# Substitutions in an antibody Fv modelled against a phage integrase family protein

The target is a phage integrase family protein from an unclassified Streptomyces, possibly a single domain of it.

Target sequence: MTQVEQPANLNRWTDSAARLITLILIRCGLRVSDACTIQFDCLLHDGQGAPYLRYFNKMSREAAVPIDEEIETEIRAQQQRILQRWPDGNPHLFPRLKGNADGTRHSYR

Starting Fv, with VH and VL each numbered sequentially: VH: QVQLQQSGAELMKPGASVKISCKSTGYTFTKFDMEWIKQRPGHGLEWIGEIDPEDGKTNYNEKFKGKATFTADTSSNTAYMQLSSLTFEDSAVYYCARRGRKGTRSLFNYWGQGTSVTVSS VL: DIVMTQSPSSLSASLGGRVTITCKASQDIYEYLGWYQHRPGKGPRLLIHYGSLLYPGIPSRFSGGGSGRDYSFNISNLEPEDIATYYCLQVYSPSTFGGGTKLEIK

The two are predicted to dock like this:
């Protein structure tokens, strides 16, 4: 019997991404479309080391919002999951999993 | 299969210019920045700079501004580095390397075989 | 420019042993750092990226860690093919190699 895709691994990815999006929506106040299109390279730190989340708002303008340690940790975990799937990197923090072998599509259009 | 194939070794005189090529296969050339690295004999690796093949935008290490010039030809999937006003300090092995996907602050994951440039009188 | 201070510049160790190499950045680089192996006659090989993530196909006896400005790289269970020069590279802004560490096995 050939080993095929493991549904539990897909569910863990989807659950982890959904959890992180939810944290961003609740604590950062981003629109769903803005959160789903966050770039992979979204973490900034000020001169004191405090973390911020870079995103693009409804005007397609760059913005940043302060984030807590939990969100920073979850973003790092998501970045690691992305790199395991796309060793060359991926431009999106939330890339679409299916039909996206090169990782160029984000989870929300 | 990602492959970076560099042009062959060059023996040059001081004051001349040389152009090194780096031909890419196995990936979409315009989706990845190309890096250039110098290694003098007995020295470590030194980053020269990078080019975005999509729009030709470059970023040079300050030490190499005026020394190195990058170009890219998307029709041939080939990146080039020109070194001008050669001195014996330019004698080195030069590498091209591909960065990971743009927008990810990724490392250089594929490297050319190196091009030896020797400057002597 | 971000300066990467790599230590030691050379070291000698026994087969089966363990070595540690460090890089200190002149500012925080947020784990945008990798470790390369450069064997004579070959191109550099990426071992660790994003501070601690093992690059695909690299044996797990290689490891990386650290955060902020202070990063470390370890090789355990040293093998003869590990004779090489090792470099850290930061890619936070723009890109800077450490000075290198030449590893010899006695």
């Amino acid at each position: 019997m050939t080993q095929v895709e493991q549904p539990a691994n897909l569910n863990r990815w989807t659950d982890s991404a959904a959890r992180l999006i939810t944290l961003i929506l609740i604590r950062c106040g981003l629109r769903v479309s803005d959160a789903c299109t966050i770039q992979f390279d979204c973490l900034l730190h000020d001169g004191q080391g405090a973390p911020y989340l870079r995103y693009f708002n409804k005007m397609s303008r760059e913005a940043a919002v302060p984030i807590d340690e939990e969100i920073e940790t979850e973003i790092r975990a998501q970045q690691q999951r992305i790199l395991q799937r796309w060793p060359d990197g991926n431009p999106h923090l939330f890339p679409r999993l299916k039909g996206n072998a090169d990782g160029t599509r984000h989870s929300y259009r | 299969q990602v492959q970076l194939q560099q042009s062959g070794a060059e023996l040059m005189k001081p004051g001349a210019s040389v152009k090194i090529s780096c031909k890419s296969t196995g990936y979409t050339f315009t989706k990845f920045d190309m890096e250039w690295i110098k290694q003098r004999p007995g020295h470590g690796l030194e980053w020269i700079g990078e080019i975005d093949p999509e729009d030709g935008k470059t970023n040079y290490n300050e030490k190499f501004k005026g020394k190195a010039t990058f170009t890219a030809d998307t029709s041939s999937n080939t990146a080039y580095m020109q070194l001008s006003s050669l001195t014996f300090e330019d004698s080195a092995v030069y590498y091209c390397a591909r960065r990971g996907r743009k927008g990810t602050r990724s490392l250089f994951n594929y490297w050319g075989q190196g091009t030896s440039v020797t400057v002597s009188s | 420019d971000i300066v990467m201070t790599q230590s030691p510049s050379s070291l000698s160790a026994s087969l089966g042993g363990r070595v540690t190499i460090t890089c200190k950045a002149s500012q925080d680089i947020y784990e945008y750092l990798g470790w390369y192996q450069h064997r004579p006659g070959k191109g550099p090989r990426l071992l660790i990226h994003y501070g601690s993530l093992l690059y695909p196909g690299i044996p797990s006896r290689f490891s990386g860690g650290g955060s902020g400005r202070d990063y470390s790289f370890n090789i355990s269970n040293l093998e003869p093919e590990d004779i090489a020069t090792y470099y850290c590279l930061q890619v936070y802004s723009p890109s800077t190699f450490g000075g290198g560490t030449k590893l010899e096995i006695k």

All structures and binding effects described here are computed predictions, not measurements.

## 1. VH F32Y and VH G100P

VH F32 in CDR-H1 packs against target D88, and VH G100 in CDR-H3 only grazes the same loop residue. The double variant's affinity probably falls below that of the parent sequence, which is retained.

The model cannot place this variant reliably on the target. Proline may restrict a backbone that needs glycine's freedom, or the added tyrosine hydroxyl may crowd D88, but the two effects cannot be separated.

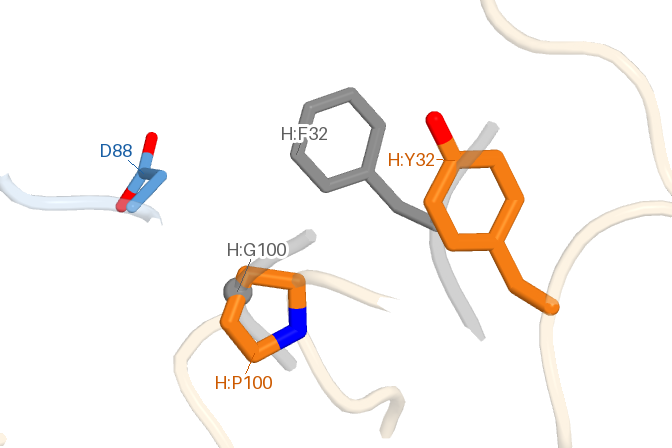
VH F32Y and VH G100P near target D88, with old side chains in gray, new ones in orange and target residues in blue. Here and below, any dashes link polar atoms that lie close in one sampled model; the text goes by what most predictions agree on, which may be fewer bonds.

## 2. VL E31L

VL E31 in CDR-L1 makes no stable contact with the target. The model suggests that E31L raises affinity, and the substitution is carried forward.

The leucine also lacks a stable contact, and VH R105 stops packing against target D41, so the contacts do not explain the gain. Removing a charge from the edge of the interface may make that edge easier to shield from water.

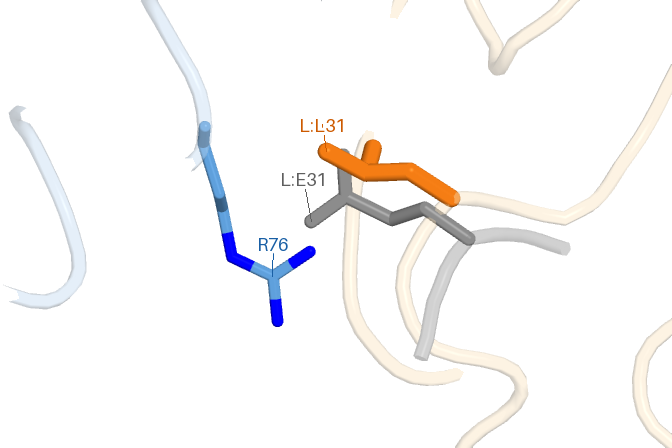
VL E31L shown with target R76.

## 3. VH R98Y

VH R98 in CDR-H3 forms a salt bridge with target D88. Carrying R98Y, the Fv is probably about as strong a binder as the parent sequence, and the arginine stays.

The tyrosine does not engage the target consistently. Instead, VH Y110 and VL Y55 form hydrogen bonds to D88, and Y110 also packs against it. These neutral partners appear to compensate for the lost salt bridge.

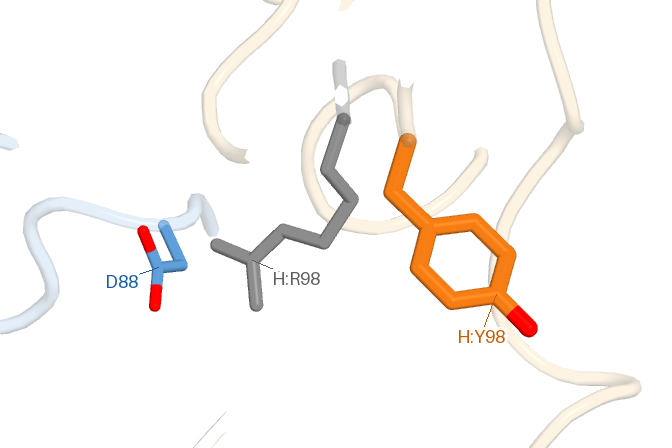
VH R98Y shown with target D88.

## 4. VL Y30G

VL Y30 in CDR-L1 rests against H45, on a strand of the target. The Y30G variant is predicted to bind much less tightly than the parent sequence and is discarded.

Glycine makes no lasting contact, and the losses spread: VH T104 leaves target F40, VH R105 loses its salt bridge to target D41, and VL H49 leaves target P87. A side chain at VL position 30 probably helps seat the whole Fv, and glycine may also loosen the loop.

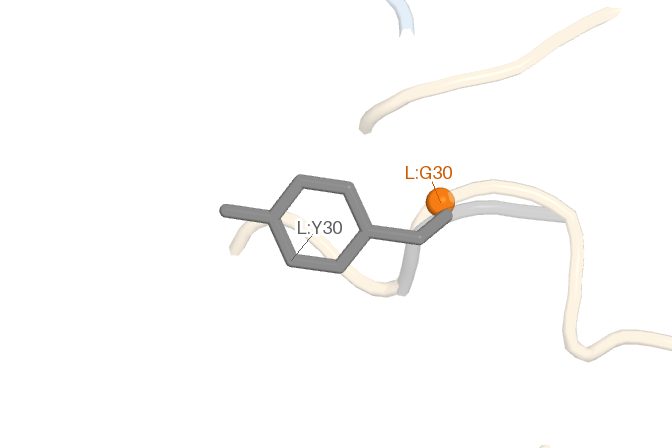
VL Y30G, with the earlier binder superposed on the new pose and no target residue close enough to draw.

## 5. VH R101K

VH R101 in CDR-H3 makes a backbone-to-backbone hydrogen bond with target D88 and packs against D88 and G89. With R101K, the Fv is expected to attach about as firmly as before, so the parent sequence is unchanged.

Lysine keeps the hydrogen bond and the G89 contact, though not the packing on D88. The main-chain bond needs no guanidinium group, which likely explains why another long, basic residue serves.

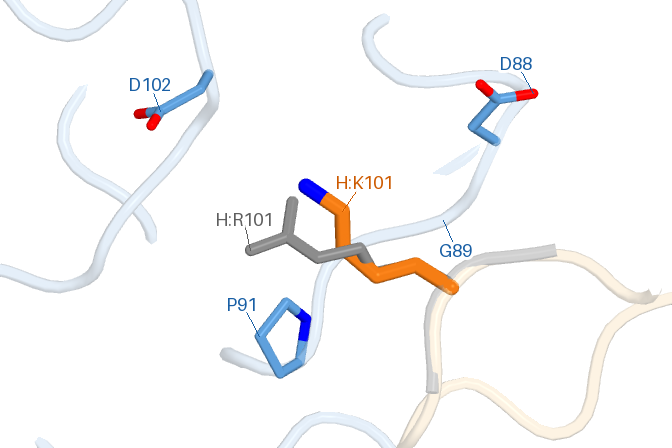
VH R101K shown with target D88, G89, P91 and D102.

## 6. VL Y32F

VL Y32 in CDR-L1 lightly touches target D41 and Q79. The Y32F variant's affinity probably stays level with that of the parent sequence, and the tyrosine is kept.

Phenylalanine brushes target D41 and R76, while VL Y55 gains a hydrogen bond to target D88. In this pose the hydroxyl of VL Y32 seems to contribute little.

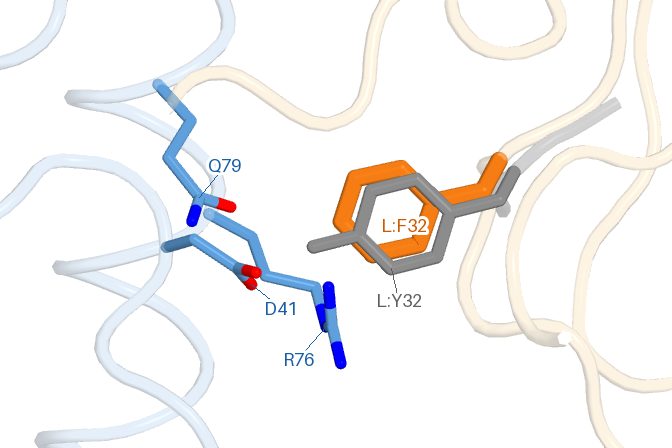
VL Y32F shown with target D41, R76 and Q79.

## 7. VH G100E and VH T104D

In CDR-H3, VH G100 lies at the fringe of target D88, and VH T104 packs against target F40 and G89. The model suggests that the pair leaves affinity far lower than before, and neither substitution is kept.

No reliable binding geometry emerges. Both substitutions add negative charge near a surface that carries D41 and D88, so repulsion is plausible, although the loss of glycine could matter as much.

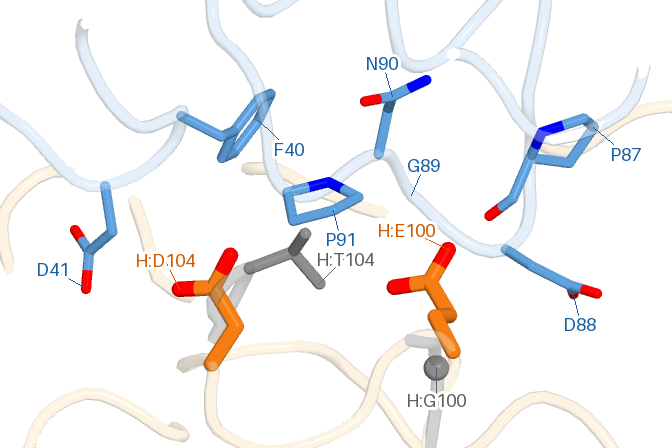
VH G100E and VH T104D, superposed on the earlier pose, with target F40, D41 and the loop from P87 to P91.

## 8. VH T104P and VL Y50W

VH T104 contacts target F40 and G89. VL Y50 in CDR-L2 hydrogen-bonds to target Q79 and packs along the helix at Q79, Q80 and L83. Carrying both substitutions, the Fv is probably a far weaker binder than the parent sequence, which stands.

The proline sits against target N90 and P91. The tryptophan packs on target F40 and D41 and makes a backbone hydrogen bond with R76, while VL L53 loses target Q84. The new contacts apparently fail to replace the hold on the helix, though either substitution could be responsible.

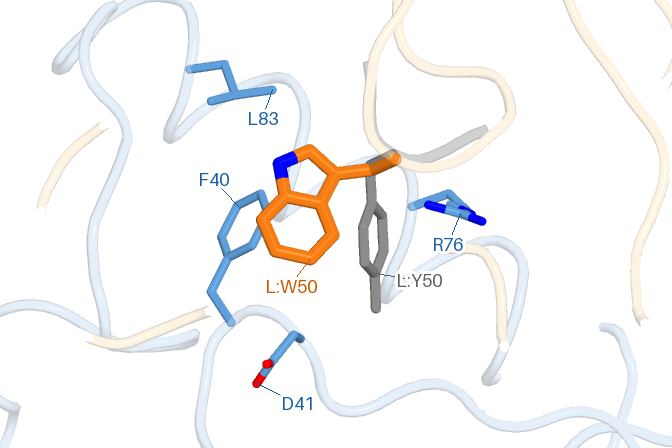
VL Y50W with target F40, D41, R76 and L83, the earlier binder superposed on the new pose.

## 9. VH G100N and VH G103S

Both CDR-H3 glycines make only marginal contact, VH G100 with target D88 and VH G103 with target F40 and D41. This variant is predicted to bind far less tightly than the parent sequence and is set aside.

Its position on the target is uncertain. Glycine permits turns and close approaches that other residues resist, so one or both sites may matter more for loop shape than for contact.

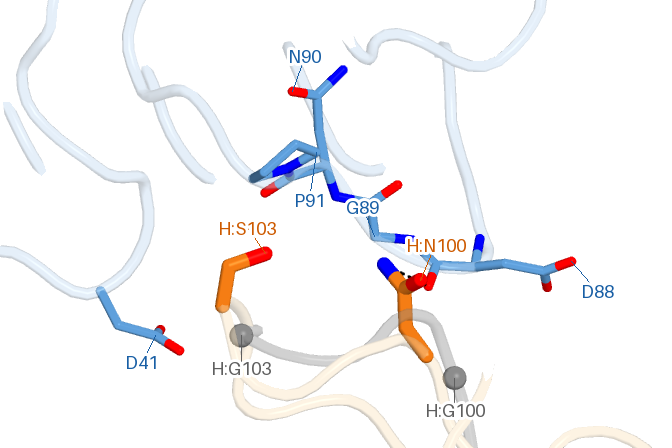
VH G100N and VH G103S shown with target D41, D88, G89, N90 and P91.

## 10. VL L31I

VL L31, introduced in variant 2, has no persistent target contact. With L31I, the Fv is expected to attach less firmly, and leucine remains.

Isoleucine packs against target R76, but VL Y50 loses its hydrogen bond to target Q79 and its packing on Q79 and Q80. The two isomers are similarly hydrophobic, so shape is the likely cause: branching next to the backbone may disturb how VL meets the helix.

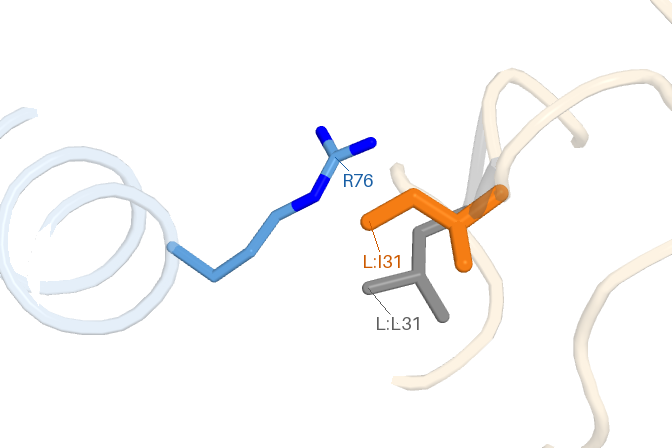
VL L31I shown with target R76.

## 11. VH R98K and VH N109T

Both CDR-H3 residues engage target D88, VH R98 through a salt bridge and VH N109 through a hydrogen bond. The double variant's affinity probably sinks below that of the parent sequence, and it is not adopted.

Lysine preserves the salt bridge, but threonine scarcely reaches D88, and VL L53 loses contact with target Q84. Looser enclosure of D88 may account for the decline, although neither substitution is tested alone.

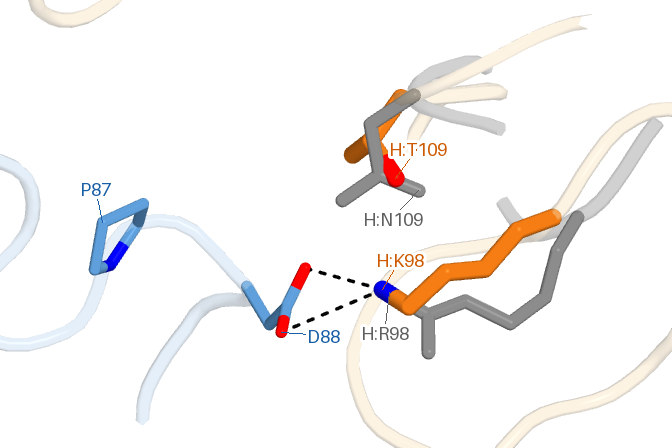
VH R98K and VH N109T shown with target P87 and D88.

## 12. VH G103S and VL Y30E

VH G103 skims target F40 and D41, and VL Y30 packs against target H45. The model suggests that the pair leaves affinity higher than before, and both substitutions enter the parent sequence.

The Fv shifts on the target. VL E30 forms a salt bridge with target R54 and packs on L44, VL L31 now meets target L43, and VL Y32 packs on target D41 and hydrogen-bonds to R54. VH S103 only grazes target P91, VH T104 leaves target F40 and G89, and VH R105 loses its salt bridge to D41.

The new hold on the target strands plausibly outweighs these losses, but the gain cannot be assigned to either substitution alone. That serine is tolerated here makes VH G100N the likelier problem in variant 9.

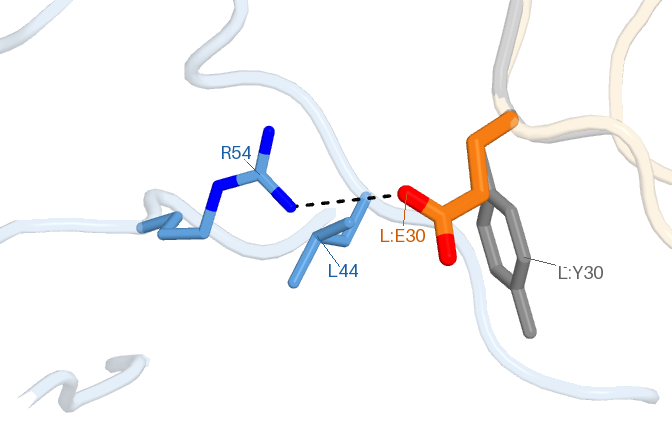
VL Y30E with target L44 and R54, the earlier binder superposed on the new pose.

## 13. VL S52P

VL S52 in CDR-L2 hydrogen-bonds to R76 on the target helix. Carrying S52P, the Fv is probably a much weaker binder than the parent sequence, so serine is retained.

The model finds no dependable arrangement for the complex. Proline has neither a hydroxyl nor a backbone NH, and it may both remove the bond and distort this short loop.

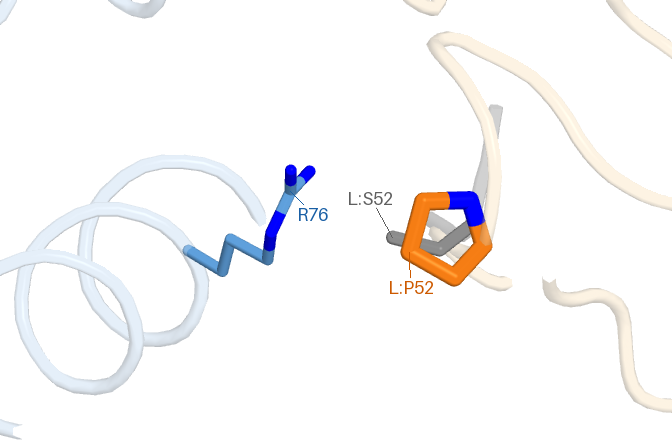
VL S52P shown with target R76.

## 14. VH T104I and VL L53D

VH T104 now packs on target P91, while VL L53 in CDR-L2 lies against target F40, Q79, Q80 and L83. The variant is predicted to bind far less tightly than the parent sequence and is dropped.

No well-defined complex is obtained. Burying aspartate against F40 and L83 would be costly, which makes L53D the more obvious suspect, but the bulkier isoleucine may contribute.

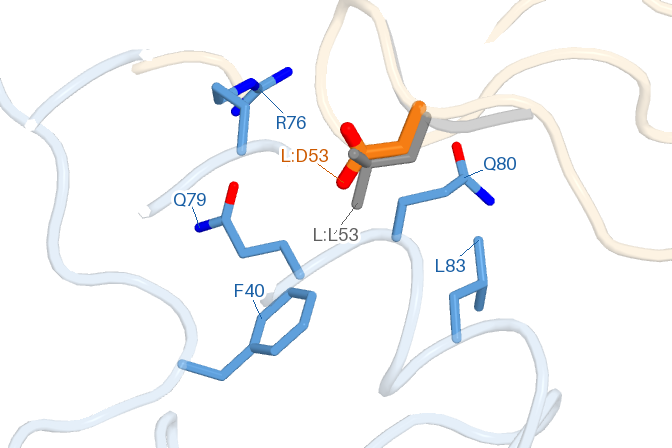
VL L53D, superposed on the earlier pose, with target F40, R76, Q79, Q80 and L83.

## 15. VH K31E

VH K31 in CDR-H1 has no regular contact with the target. With K31E, the Fv is expected to attach much less firmly, and the lysine stays.

Glutamate makes no regular contact either. In the other chain, VL E30 and VL Y32 lose their bonds to target R54, and VL Y50 loses target D41 while gaining L83. The charge reversal may act at a distance, perhaps by repelling the acidic target loop, but the local contacts offer no explanation.

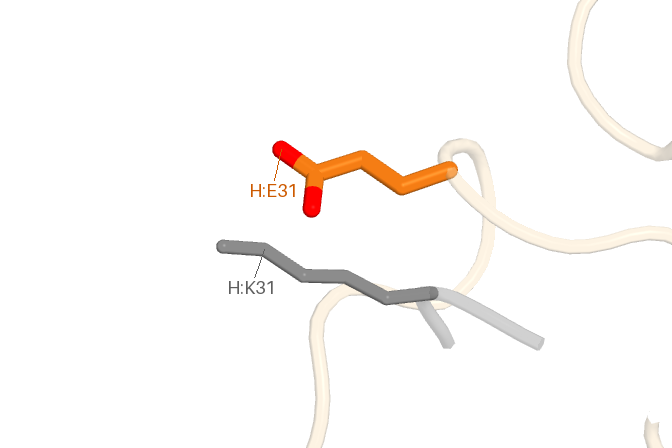
VH K31E, with no target residue near enough to draw.

## 16. VH G100L and VH Y110P

VH G100 and VH Y110, both in CDR-H3, make only glancing contact with target D88. The double variant's affinity probably falls far below that of the parent sequence, which is kept.

The model cannot settle on a binding mode. Proline may deform the base of the loop, and leucine may not fit where glycine sits. Every replacement of VH G100 so far has given an uncertain pose, though always alongside a second substitution.

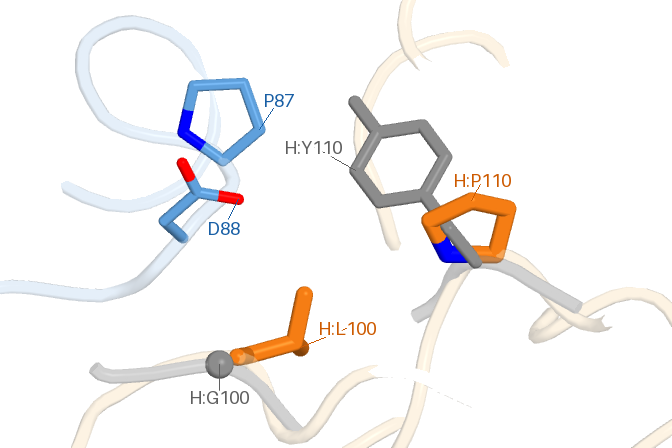
VH G100L and VH Y110P, superposed on the earlier pose, with target P87 and D88.

## 17. VL L31M

In the current pose, VL L31 packs against target L43. The model suggests that L31M lowers affinity, and leucine is again retained.

Methionine contacts target R76 instead, and the Fv moves. VL E30 and VL Y32 lose their bonds to target R54, and VH R101 leaves target G89. VL E30 gains a hydrogen bond to target H45, and VH T104 packs on target G89 and N90, evidently without making up the difference. As with isoleucine, hydrophobicity alone appears insufficient without leucine's shape.

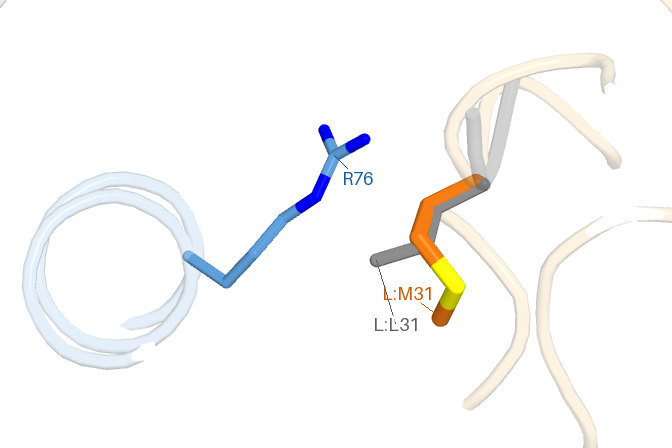
VL L31M with target R76, the earlier binder superposed on the new pose.

## 18. VH N109L

VH N109 hydrogen-bonds to target D88. Carrying N109L, the Fv is probably a stronger binder than the parent sequence, and the substitution is carried forward.

Leucine replaces the hydrogen bond with packing against D88. Because VH R98 still pairs with the carboxylate, a nonpolar neighbor may add surface contact and shelter that salt bridge from water. The shorter threonine of variant 11 barely reached D88, which suggests that reach matters more here than polarity.

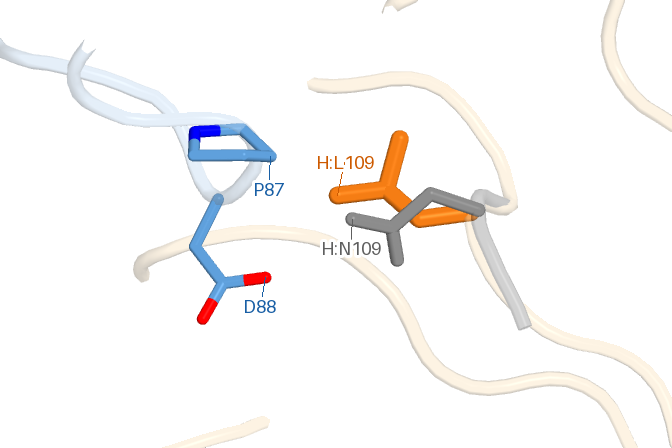
VH N109L shown with target P87 and D88.

## Final design and target preferences

The best design is variant 18, which carries VH G103S, VH N109L, VL Y30E and VL E31L. It is predicted to bind far more strongly than the starting Fv, with a confidently modelled interface.

Final sequence: VH: QVQLQQSGAELMKPGASVKISCKSTGYTFTKFDMEWIKQRPGHGLEWIGEIDPEDGKTNYNEKFKGKATFTADTSSNTAYMQLSSLTFEDSAVYYCARRGRKSTRSLFLYWGQGTSVTVSS VL: DIVMTQSPSSLSASLGGRVTITCKASQDIELYLGWYQHRPGKGPRLLIHYGSLLYPGIPSRFSGGGSGRDYSFNISNLEPEDIATYYCLQVYSPSTFGGGTKLEIK

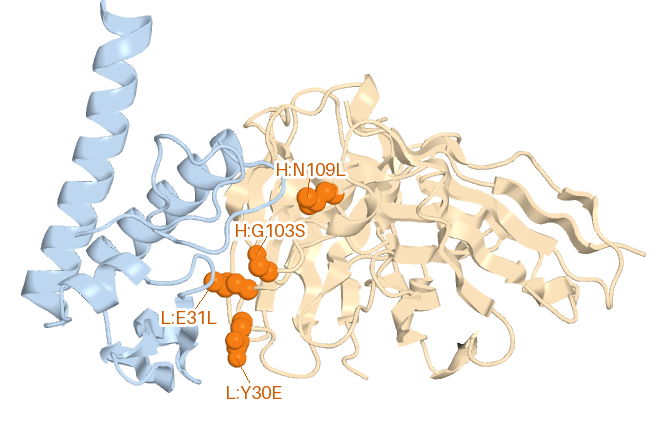
The final complex, with the target in pale blue, the binder in pale orange and side chains that differ from the start as orange spheres.

At the target loop around D88, the predictions favor enclosing the aspartate. VH R98 supplies a salt bridge, VH F32 and VH L109 supply nonpolar packing, and VH R101 supplies a backbone hydrogen bond. In the earlier pose, lysine at VH 101 and tyrosine at VH 98 were each tolerated.

At the target strands, they favor an acidic side chain at VL 30 facing R54, leucine at VL 31 against L43 and H45, and tyrosine at VL 32 bonding to D41 and R54. Along the target helix and neighboring F40 and P87, the favored design keeps a small polar residue at VL S52 for R76, with aromatic or nonpolar packing from VL Y50, L53, Y55 and P56.

The predictions disfavor glycine at VL 30, isoleucine or methionine at VL 31, proline at VL 52 and glutamate at VH 31. On the weaker evidence of paired substitutions, they also argue against replacing VH G100 or VH T104, adding acidic residues to CDR-H3, enlarging VL Y50 or placing a charge at VL L53.